Nanobody design against PqqD

A lone tryptophan, set in a loop beside a patch of leucines and phenylalanines bordered by glutamates, marked the binding site on coenzyme PQQ synthesis protein D (PqqD) from Demequina. None of these binders was made or tested, and all structures and binding effects were computed.

Target, possibly a single domain: MIPDDALVTATWDDLIERDGQALALSGNDVSLLSELATAAVLFCAEGDATVSAIAAHLEELFGAPEGADTSAAVREVLTTLQNRGVVSITG

Starting nanobody: EVQLVESGGGLVQPGGSLRLSCVGSGRILRYYAIGWYRQAPGQEPEFLARIRLSGTTDYADSVKGRFTISRDLAKSTVYLQMDYLKPEDTAVYYCNAERRRIGDEAWGQGTQVTVSS

A model of the two together, with the target as the first chain:
């Protein structure tokens, strides 16, 4: 499990954002990001951020589903982004 | 496209207060840091304050303690509360939306603030 204080760094080479969705280039990979993933990536593009700070920001923007674990959803998104080379998680 | 509209400028006496508003199109505050700048005649533009996506704020030393930046995400609005105004604060005030790593920005049209007896 990724700790709440793990540091997330944006590692994409290029990014195009329109209407809350982004295309990210990392190496030879092009990824179309969901609105949630786009917001997370834009947040850490302003500077490195902890998992907990990203989760708080996304909850502010999109709200928390009733009974849902926001941290688990955020970790899943961040793991997918790391696998695509869009972010790097160090903790 | 990103559009910004400033309001709230006007004439105020020294020691008075004003609150400026910057309304952004769409959901601009989800994607852009918003800053305030001012320019007096014959002078270079001056950075005043910025609010980032996280809600973290930065202030120029010249206004720290007197100016406060804040936001309302639901209204897509950023405010600049200006207290203890001085004649030297007379300028056109602009809001700016930027994303430094992506390298894009947008500016509002400006609102005049005049501090005079």
């Amino acid at each position: 499990m990724i700790p709440d204080d793990a540091l997330v760094t944006a590692t994409w080479d290029d990014l195009i954002e329109r209407d809350g969705q982004a295309l990210a280039l990392s190496g030879n990979d092009v990824s179309l990001l969901s609105e949630l993933a786009t917001a997370a990536v834009l947040f850490c593009a302003e500077g490195d951020a902890t998992v907990s700070a990203i989760a708080a920001h996304l909850e502010e923007l999109f709200g928390a589903p009733e009974g849902a674990d926001t941290s688990a959803a955020v970790r899943e998104v961040l793991t997918t982004l790391q696998n695509r080379g869009v972010v790097s998680i160090t903790g | 496209e990103v559009q910004l509209v400033e309001s709230g400028g006007g004439l105020v006496q020294p020691g008075g207060s004003l609150r400026l508003s910057c309304v952004g199109s769409g959901r601009i505050l989800r994607y852009y840091a918003i800053g305030w700048y001012r320019q007096a005649p014959g002078q270079e533009p001056e950075f005043l304050a910025r609010i980032r996506l996280s809600g973290t704020t930065d202030y120029a030393d010249s206004v720290k303690g007197r100016f406060t930046i804040s936001r309302d995400l639901a209204k897509s609005t950023v405010y600049l509360q200006m207290d203890y105004l001085k004649p030297e604060d007379t300028a056109v005030y602009y809001c700016n939306a930027e994303r430094r790593r992506i390298g894009d920005e947008a500016w509002g049209q400006g609102t005049q603030v005049t501090v005079s007896s």

Numbering ran sequentially along each chain, without an antibody scheme. Mutations were all in the nanobody's binding loops (CDRs), and each candidate was built on and compared with the best design so far.

1. The first candidate carried p.Arg30Tyr + p.Ser54Gly. In CDR1, Arg30 had packed against target Leu61 and hydrogen-bonded to its backbone; in CDR2, Ser54 had touched target Phe43. The pair was predicted to boost binding and was kept. Tyr30 preserved the Leu61 contacts and added target Phe62, while the Gly54 backbone bonded to target His57. Binder Tyr31 gained a hydrogen bond to target Glu35, though binder Leu53 lost target Glu46. Aromatic packing and a closer backbone approach may both have helped.

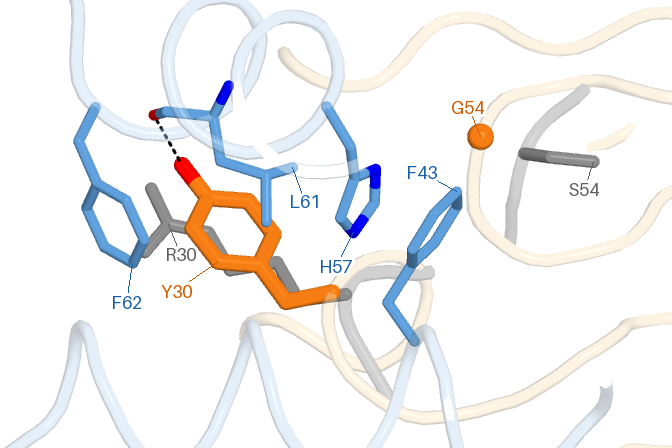
Mutations p.Arg30Tyr + p.Ser54Gly near target Phe43, His57, Leu61 and Phe62, with old side chains gray, new ones orange and target residues blue. In every panel, a dashed line is a polar contact in that particular model; only those that persist from model to model count as bonds in the text.

2. Next, p.Tyr30Lys + p.Gly54Ser replaced the ring on target Leu61 and Phe62 and the glycine bonded to target His57. Binding was predicted to diminish sharply. Lys30 merely packed on Leu61, and Ser54 returned to target Phe43. Losing the hydrogen bonds at both positions probably contributed.

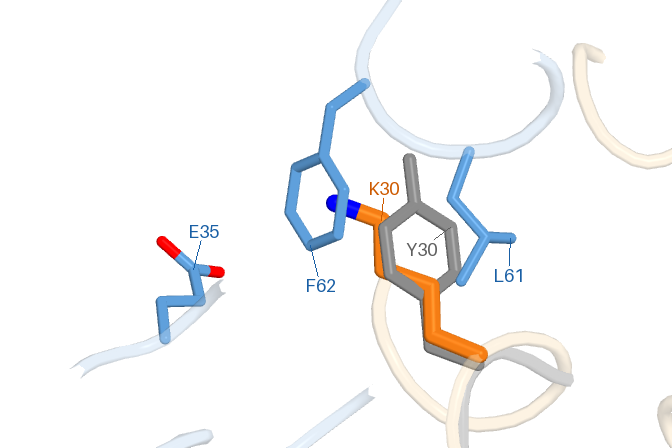
Mutation p.Tyr30Lys beside target Glu35, Leu61 and Phe62.

3. In p.Ala33Pro + p.Ile102Leu, CDR1 Ala33 had lacked a steady partner and CDR3 Ile102 had touched target Leu15. A boost in binding was predicted, and both were carried forward. Pro33 met target Glu46, and Leu102 reached target Trp12, Leu15 and Leu42. Leucine, branching farther from the backbone, may have filled this hydrophobic patch better, and proline may have stiffened its loop.

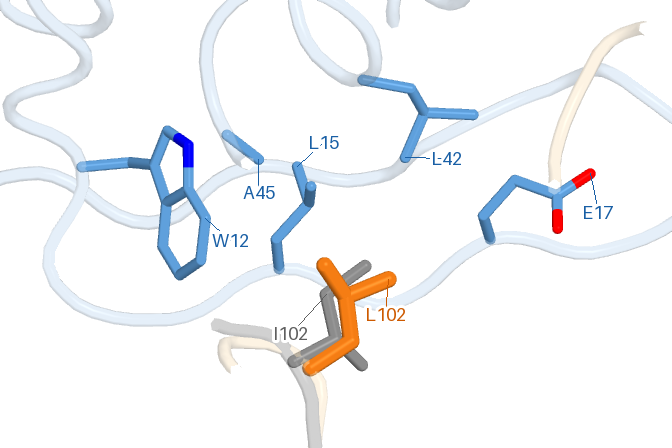
Mutation p.Ile102Leu among target Trp12, Leu15 and Leu42.

4. The reversions p.Tyr30Arg + p.Pro33Ala altered residues resting on target Leu61 and Phe62, and on Glu46, respectively. They were predicted to diminish binding greatly. Arg30 kept tyrosine's contacts and added a salt bridge to target Glu35, but Ala33 had no steady partner and binder Gly54 lost its bond to target His57. The contacts did not readily explain so large a drop.

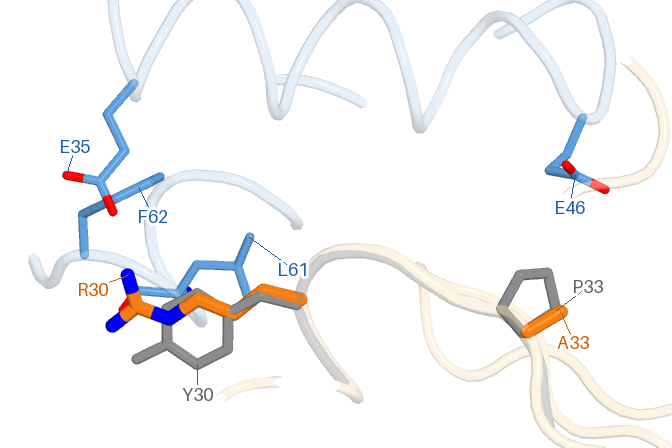
Mutations p.Tyr30Arg + p.Pro33Ala with target Glu35, Glu46, Leu61 and Phe62.

5. With p.Tyr30Met + p.Leu53Gly, the ring on target Leu61 and Phe62 changed along with the CDR2 leucine on target Leu42 and Phe43. Predicted binding was much diminished, and no reliable pose emerged. Glycine may have left the hydrophobic center of the site uncovered.

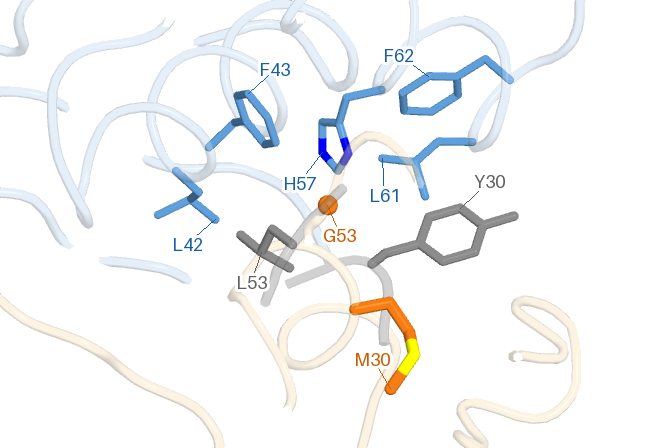
Mutations p.Tyr30Met + p.Leu53Gly near target Leu42, Phe43, Leu61 and Phe62.

6. The pair p.Tyr30Phe + p.Leu102His removed the hydroxyl from the ring at target Leu61 and replaced the leucine against target Trp12, Leu15 and Leu42. It was predicted to diminish binding severely. The binder could not be placed with confidence; polar histidine may have suited that greasy patch poorly.

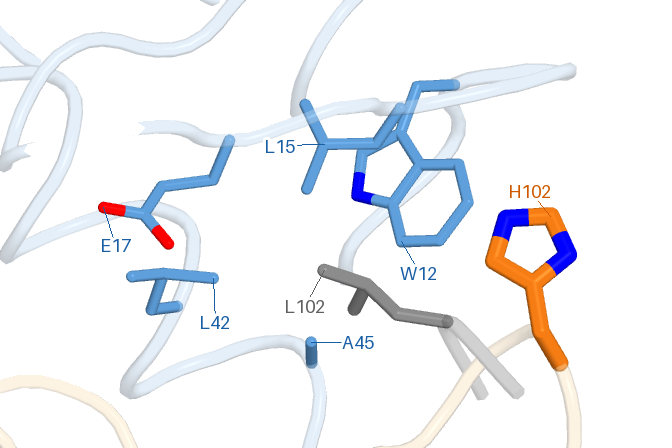
Mutation p.Leu102His, laid onto the earlier pose, with target Trp12, Leu15 and Leu42.

7. Both p.Leu53Ser + p.Gly54Glu fell in CDR2, which had covered target Leu42 and Phe43 and bonded to His57. Binding was predicted to diminish steeply, with no trustworthy pose. Serine offered little hydrophobic surface, and glutamate may have been repelled by the acidic target.

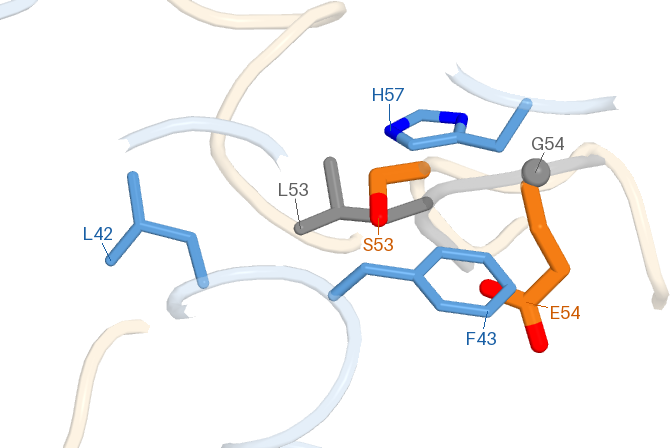
Mutations p.Leu53Ser + p.Gly54Glu, laid onto the earlier pose, with target Leu42, Phe43 and His57.

8. In p.Tyr30Phe + p.Leu102Glu, the outgoing residues had lain on target Leu61 and Phe62, and on Trp12, Leu15 and Leu42. This candidate was predicted to diminish binding heavily. Phe30 still packed but lacked the hydrogen bond, Glu102 found no steady partner, and the pose shifted, breaking the salt bridge from binder Arg99 to target Glu17. Burying a charge among hydrophobic residues would probably have been costly.

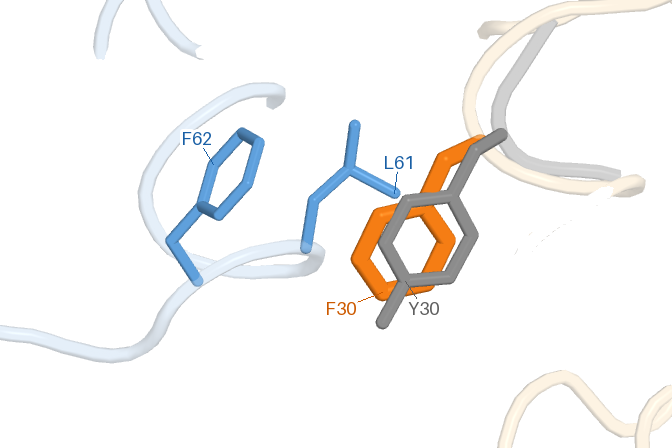
Mutation p.Tyr30Phe against target Leu61 and Phe62.

9. Neither CDR1 residue replaced in p.Ile28Val + p.Tyr32Trp had touched the target consistently. The combination was predicted to boost binding and became the best design so far. Val28 still had no steady partner and Trp32 only grazed target Glu17, but binder Tyr31 now packed on that glutamate. The benefit may have been indirect, through loop shape.

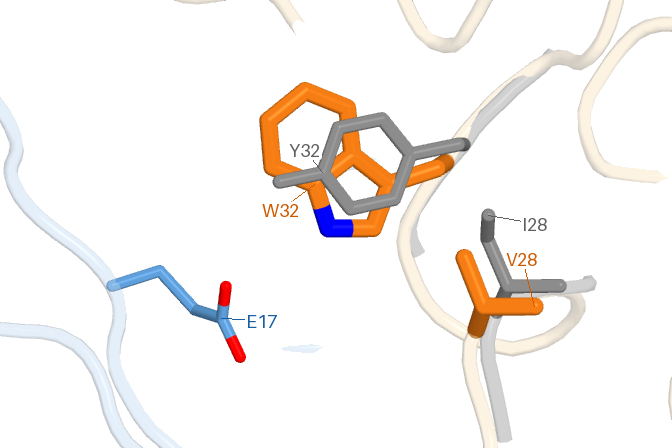
Mutations p.Ile28Val + p.Tyr32Trp near target Glu17.

10. The mutations p.Tyr30His + p.Arg101Lys changed the ring on target Leu61 and Phe62, and the CDR3 arginine that packed on target Ala10 and Trp12 and bonded to their backbones. They were predicted to diminish binding. His30 retained only packing on Leu61, and Lys101 only packing on Trp12. Lysine kept the charge but apparently could not reproduce the hydrogen bonds of arginine's broad guanidinium group.

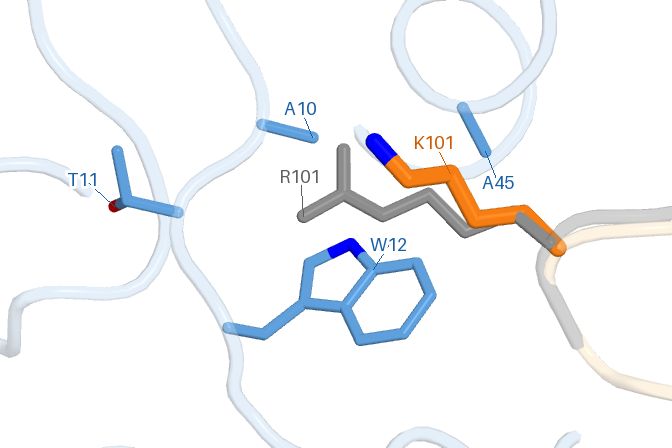
Mutation p.Arg101Lys beside target Ala10, Thr11 and Trp12.

11. Before p.Tyr31Lys + p.Gly54Ile, Tyr31 had touched target Glu17, Gly20 and Leu42 and bonded to Glu35, while Gly54 had bonded to target His57. The change was predicted to diminish binding drastically, leaving the pose uncertain. Lysine probably could not replace the ring's packing, and isoleucine may have crowded CDR2.

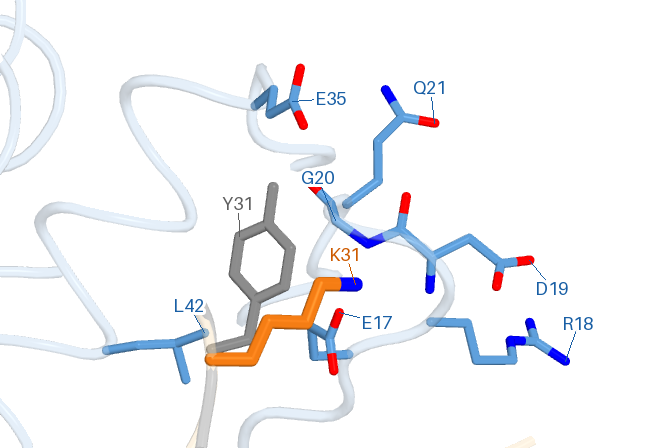
Mutation p.Tyr31Lys, laid onto the earlier pose, with target Glu17, Gly20, Glu35 and Leu42.

12. The CDR3 pair p.Arg101Gly + p.Leu102Met altered both residues on target Trp12, which had also reached Ala10, Leu15 and Leu42. Greatly diminished binding was predicted, without a dependable pose. Methionine remained hydrophobic, so removing the arginine side chain seemed the likelier cause, though this was not isolated.

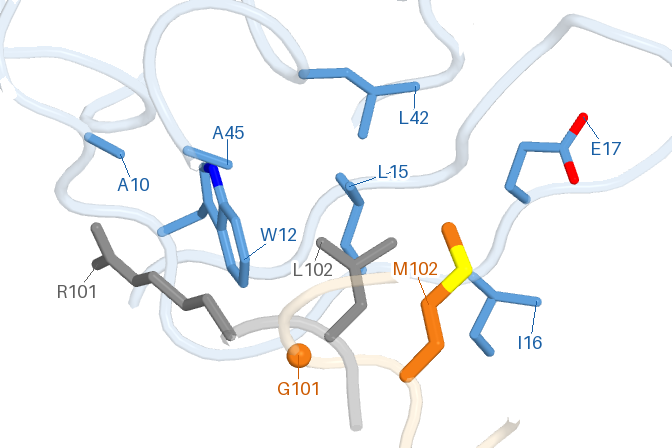
Mutations p.Arg101Gly + p.Leu102Met near target Ala10, Trp12, Leu15 and Leu42.

13. In p.Tyr30Lys + p.Pro33Ser, the original residues had contacted target Leu61 and Phe62, and Glu46, respectively. Binding was predicted to diminish markedly. Lys30 only packed on Leu61 and Ser33 had no steady partner. Binder Leu53 also lost Glu46, a contact it had regained in the best design so far. A looser CDR1 may have unsettled the neighboring loop.

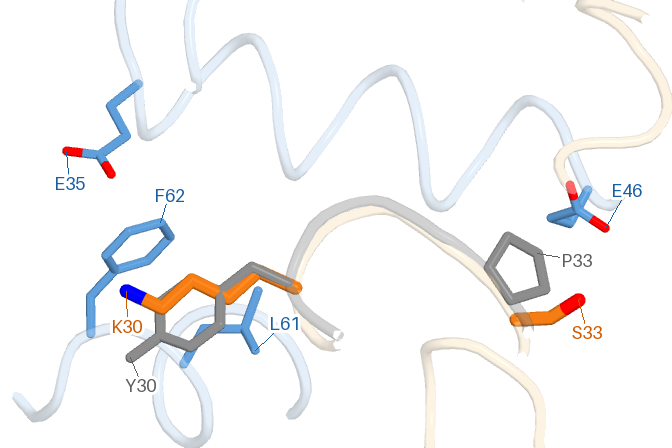
Mutations p.Tyr30Lys + p.Pro33Ser with target Glu35, Glu46, Leu61 and Phe62.

14. The pair p.Leu53Phe + p.Leu102Ile exchanged the leucine on target Leu42, Phe43 and Glu46, and the one on target Trp12, Leu15 and Leu42. It was predicted to diminish binding. Phe53 added target His57 but lost the backbone bond to Glu46, and Ile102 fell short of Leu42. Shape seemed to matter even among hydrophobic side chains.

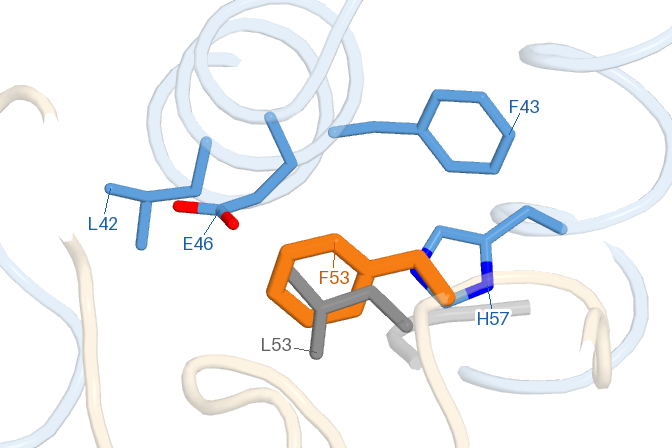
Mutation p.Leu53Phe among target Leu42, Phe43, Glu46 and His57.

15. With p.Tyr31His + p.Leu102Trp, the tyrosine bonded to target Glu35 changed alongside the leucine on target Trp12, Leu15 and Leu42. The prediction was for strongly diminished binding. His31 bonded to target Glu17 instead, and Trp102 kept leucine's partners and added target Ala45. Binder Leu53 lost its bond to target Glu46, hinting that the bulky indole may have disturbed the fit.

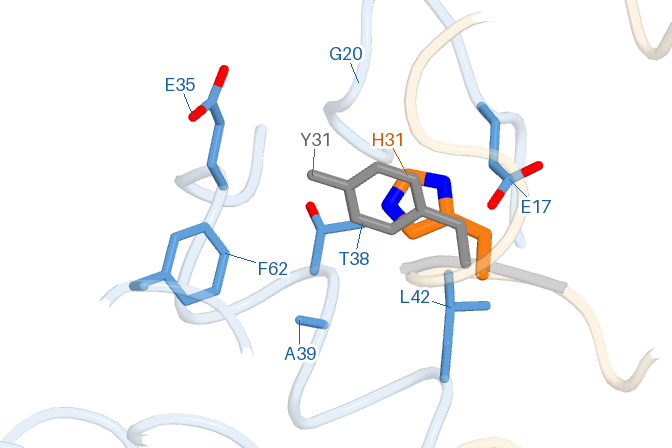
Mutation p.Tyr31His near target Glu17, Gly20, Glu35 and Leu42.

16. In CDR3, p.Arg99Trp + p.Leu102Val replaced the arginine salt-bridged to target Glu17 and the leucine spanning target Trp12, Leu15 and Leu42. Together they were predicted to diminish binding considerably. Trp99 packed on Leu42 and target Ala45, while Val102 reached only Trp12. Lost charge pairing and valine's short reach were both plausible causes.

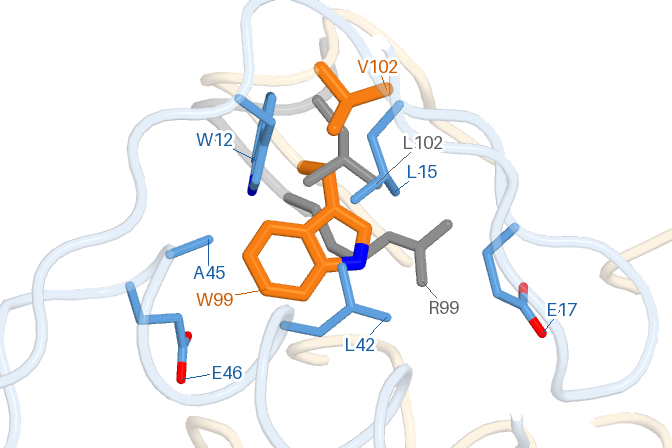
Mutations p.Arg99Trp + p.Leu102Val with target Trp12, Leu15, Glu17, Leu42 and Ala45.

17. The mutations p.Leu53Phe + p.Arg101Lys affected residues hydrogen-bonded to target Glu46, and to the backbones of target Ala10 and Trp12. Binding was predicted to diminish. Phe53 extended to target His57 and Lys101 lay on Trp12 and target Ala45, but those bonds vanished. The added packing apparently did not compensate.

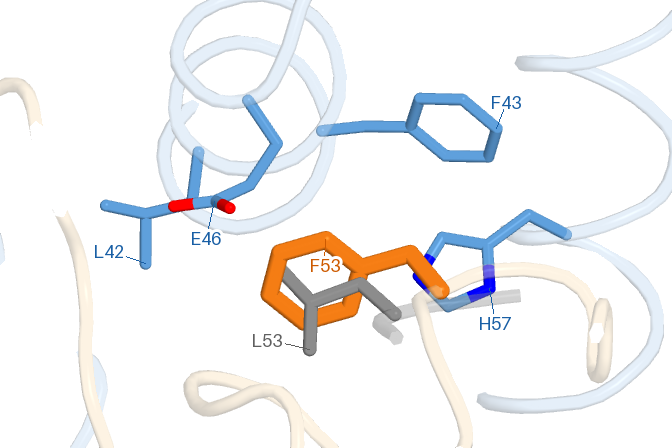
Mutation p.Leu53Phe beside target Leu42, Phe43, Glu46 and His57.

18. In p.Tyr30His + p.Leu53Asp, Tyr30 had covered target Leu61 and Phe62, and Leu53 had covered target Leu42, Phe43 and Glu46. The candidate was predicted to diminish binding by a wide margin. His30 moved toward target His57 and Glu60, leaving Phe62, and Asp53 kept only Phe43. A carboxylate probably fitted badly between hydrophobic residues and Glu46.

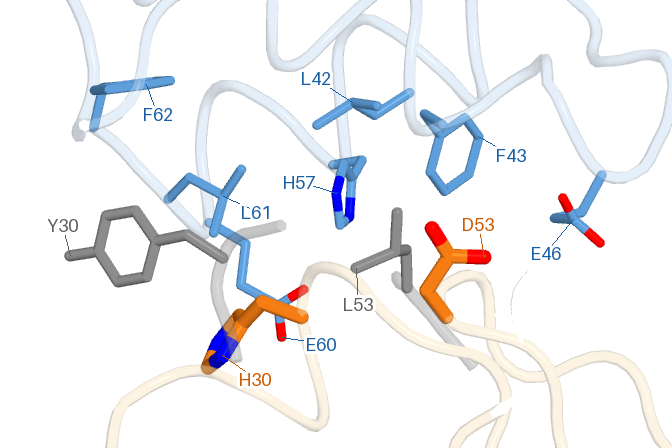
Mutations p.Tyr30His + p.Leu53Asp near target Phe43, Glu46, His57, Glu60 and Leu61.

The best design overall was candidate 9, carrying p.Ile28Val + p.Arg30Tyr + p.Tyr32Trp + p.Ala33Pro + p.Ser54Gly + p.Ile102Leu. Its interface was modelled confidently, and it was predicted to bind far better than the starting nanobody.

Final nanobody: EVQLVESGGGLVQPGGSLRLSCVGSGRVLYYWPIGWYRQAPGQEPEFLARIRLGGTTDYADSVKGRFTISRDLAKSTVYLQMDYLKPEDTAVYYCNAERRRLGDEAWGQGTQVTVSS

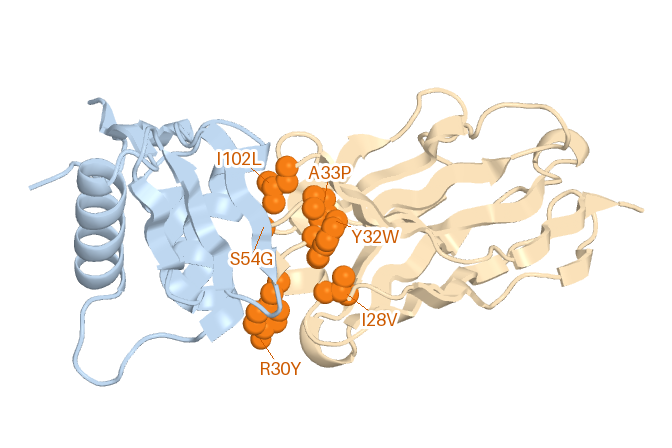
The final complex, with the target pale blue, the binder pale orange and side chains differing from the start as orange spheres.

Because mutations came in pairs, individual preferences remained inferences. The predictions favored leucine at binder position 53 against target Leu42 and Phe43, and at 102 against target Trp12, Leu15 and Leu42. They favored tyrosine, which could both pack and hydrogen-bond, at binder position 30 for target Leu61 and Phe62 and at 31 for target Leu42 and Glu35. Binder Arg101 held the backbone around target Trp12, and binder Arg27, Arg71 and Arg99 paired with target Glu35, Glu60 and Glu17, respectively. Proline at binder position 33 and glycine at 54 suited the approach to target Glu46 and His57. The predictions argued against polar, acidic or differently sized replacements for the two leucines, side chains at position 54, and trading hydrogen bonds for extra bulk.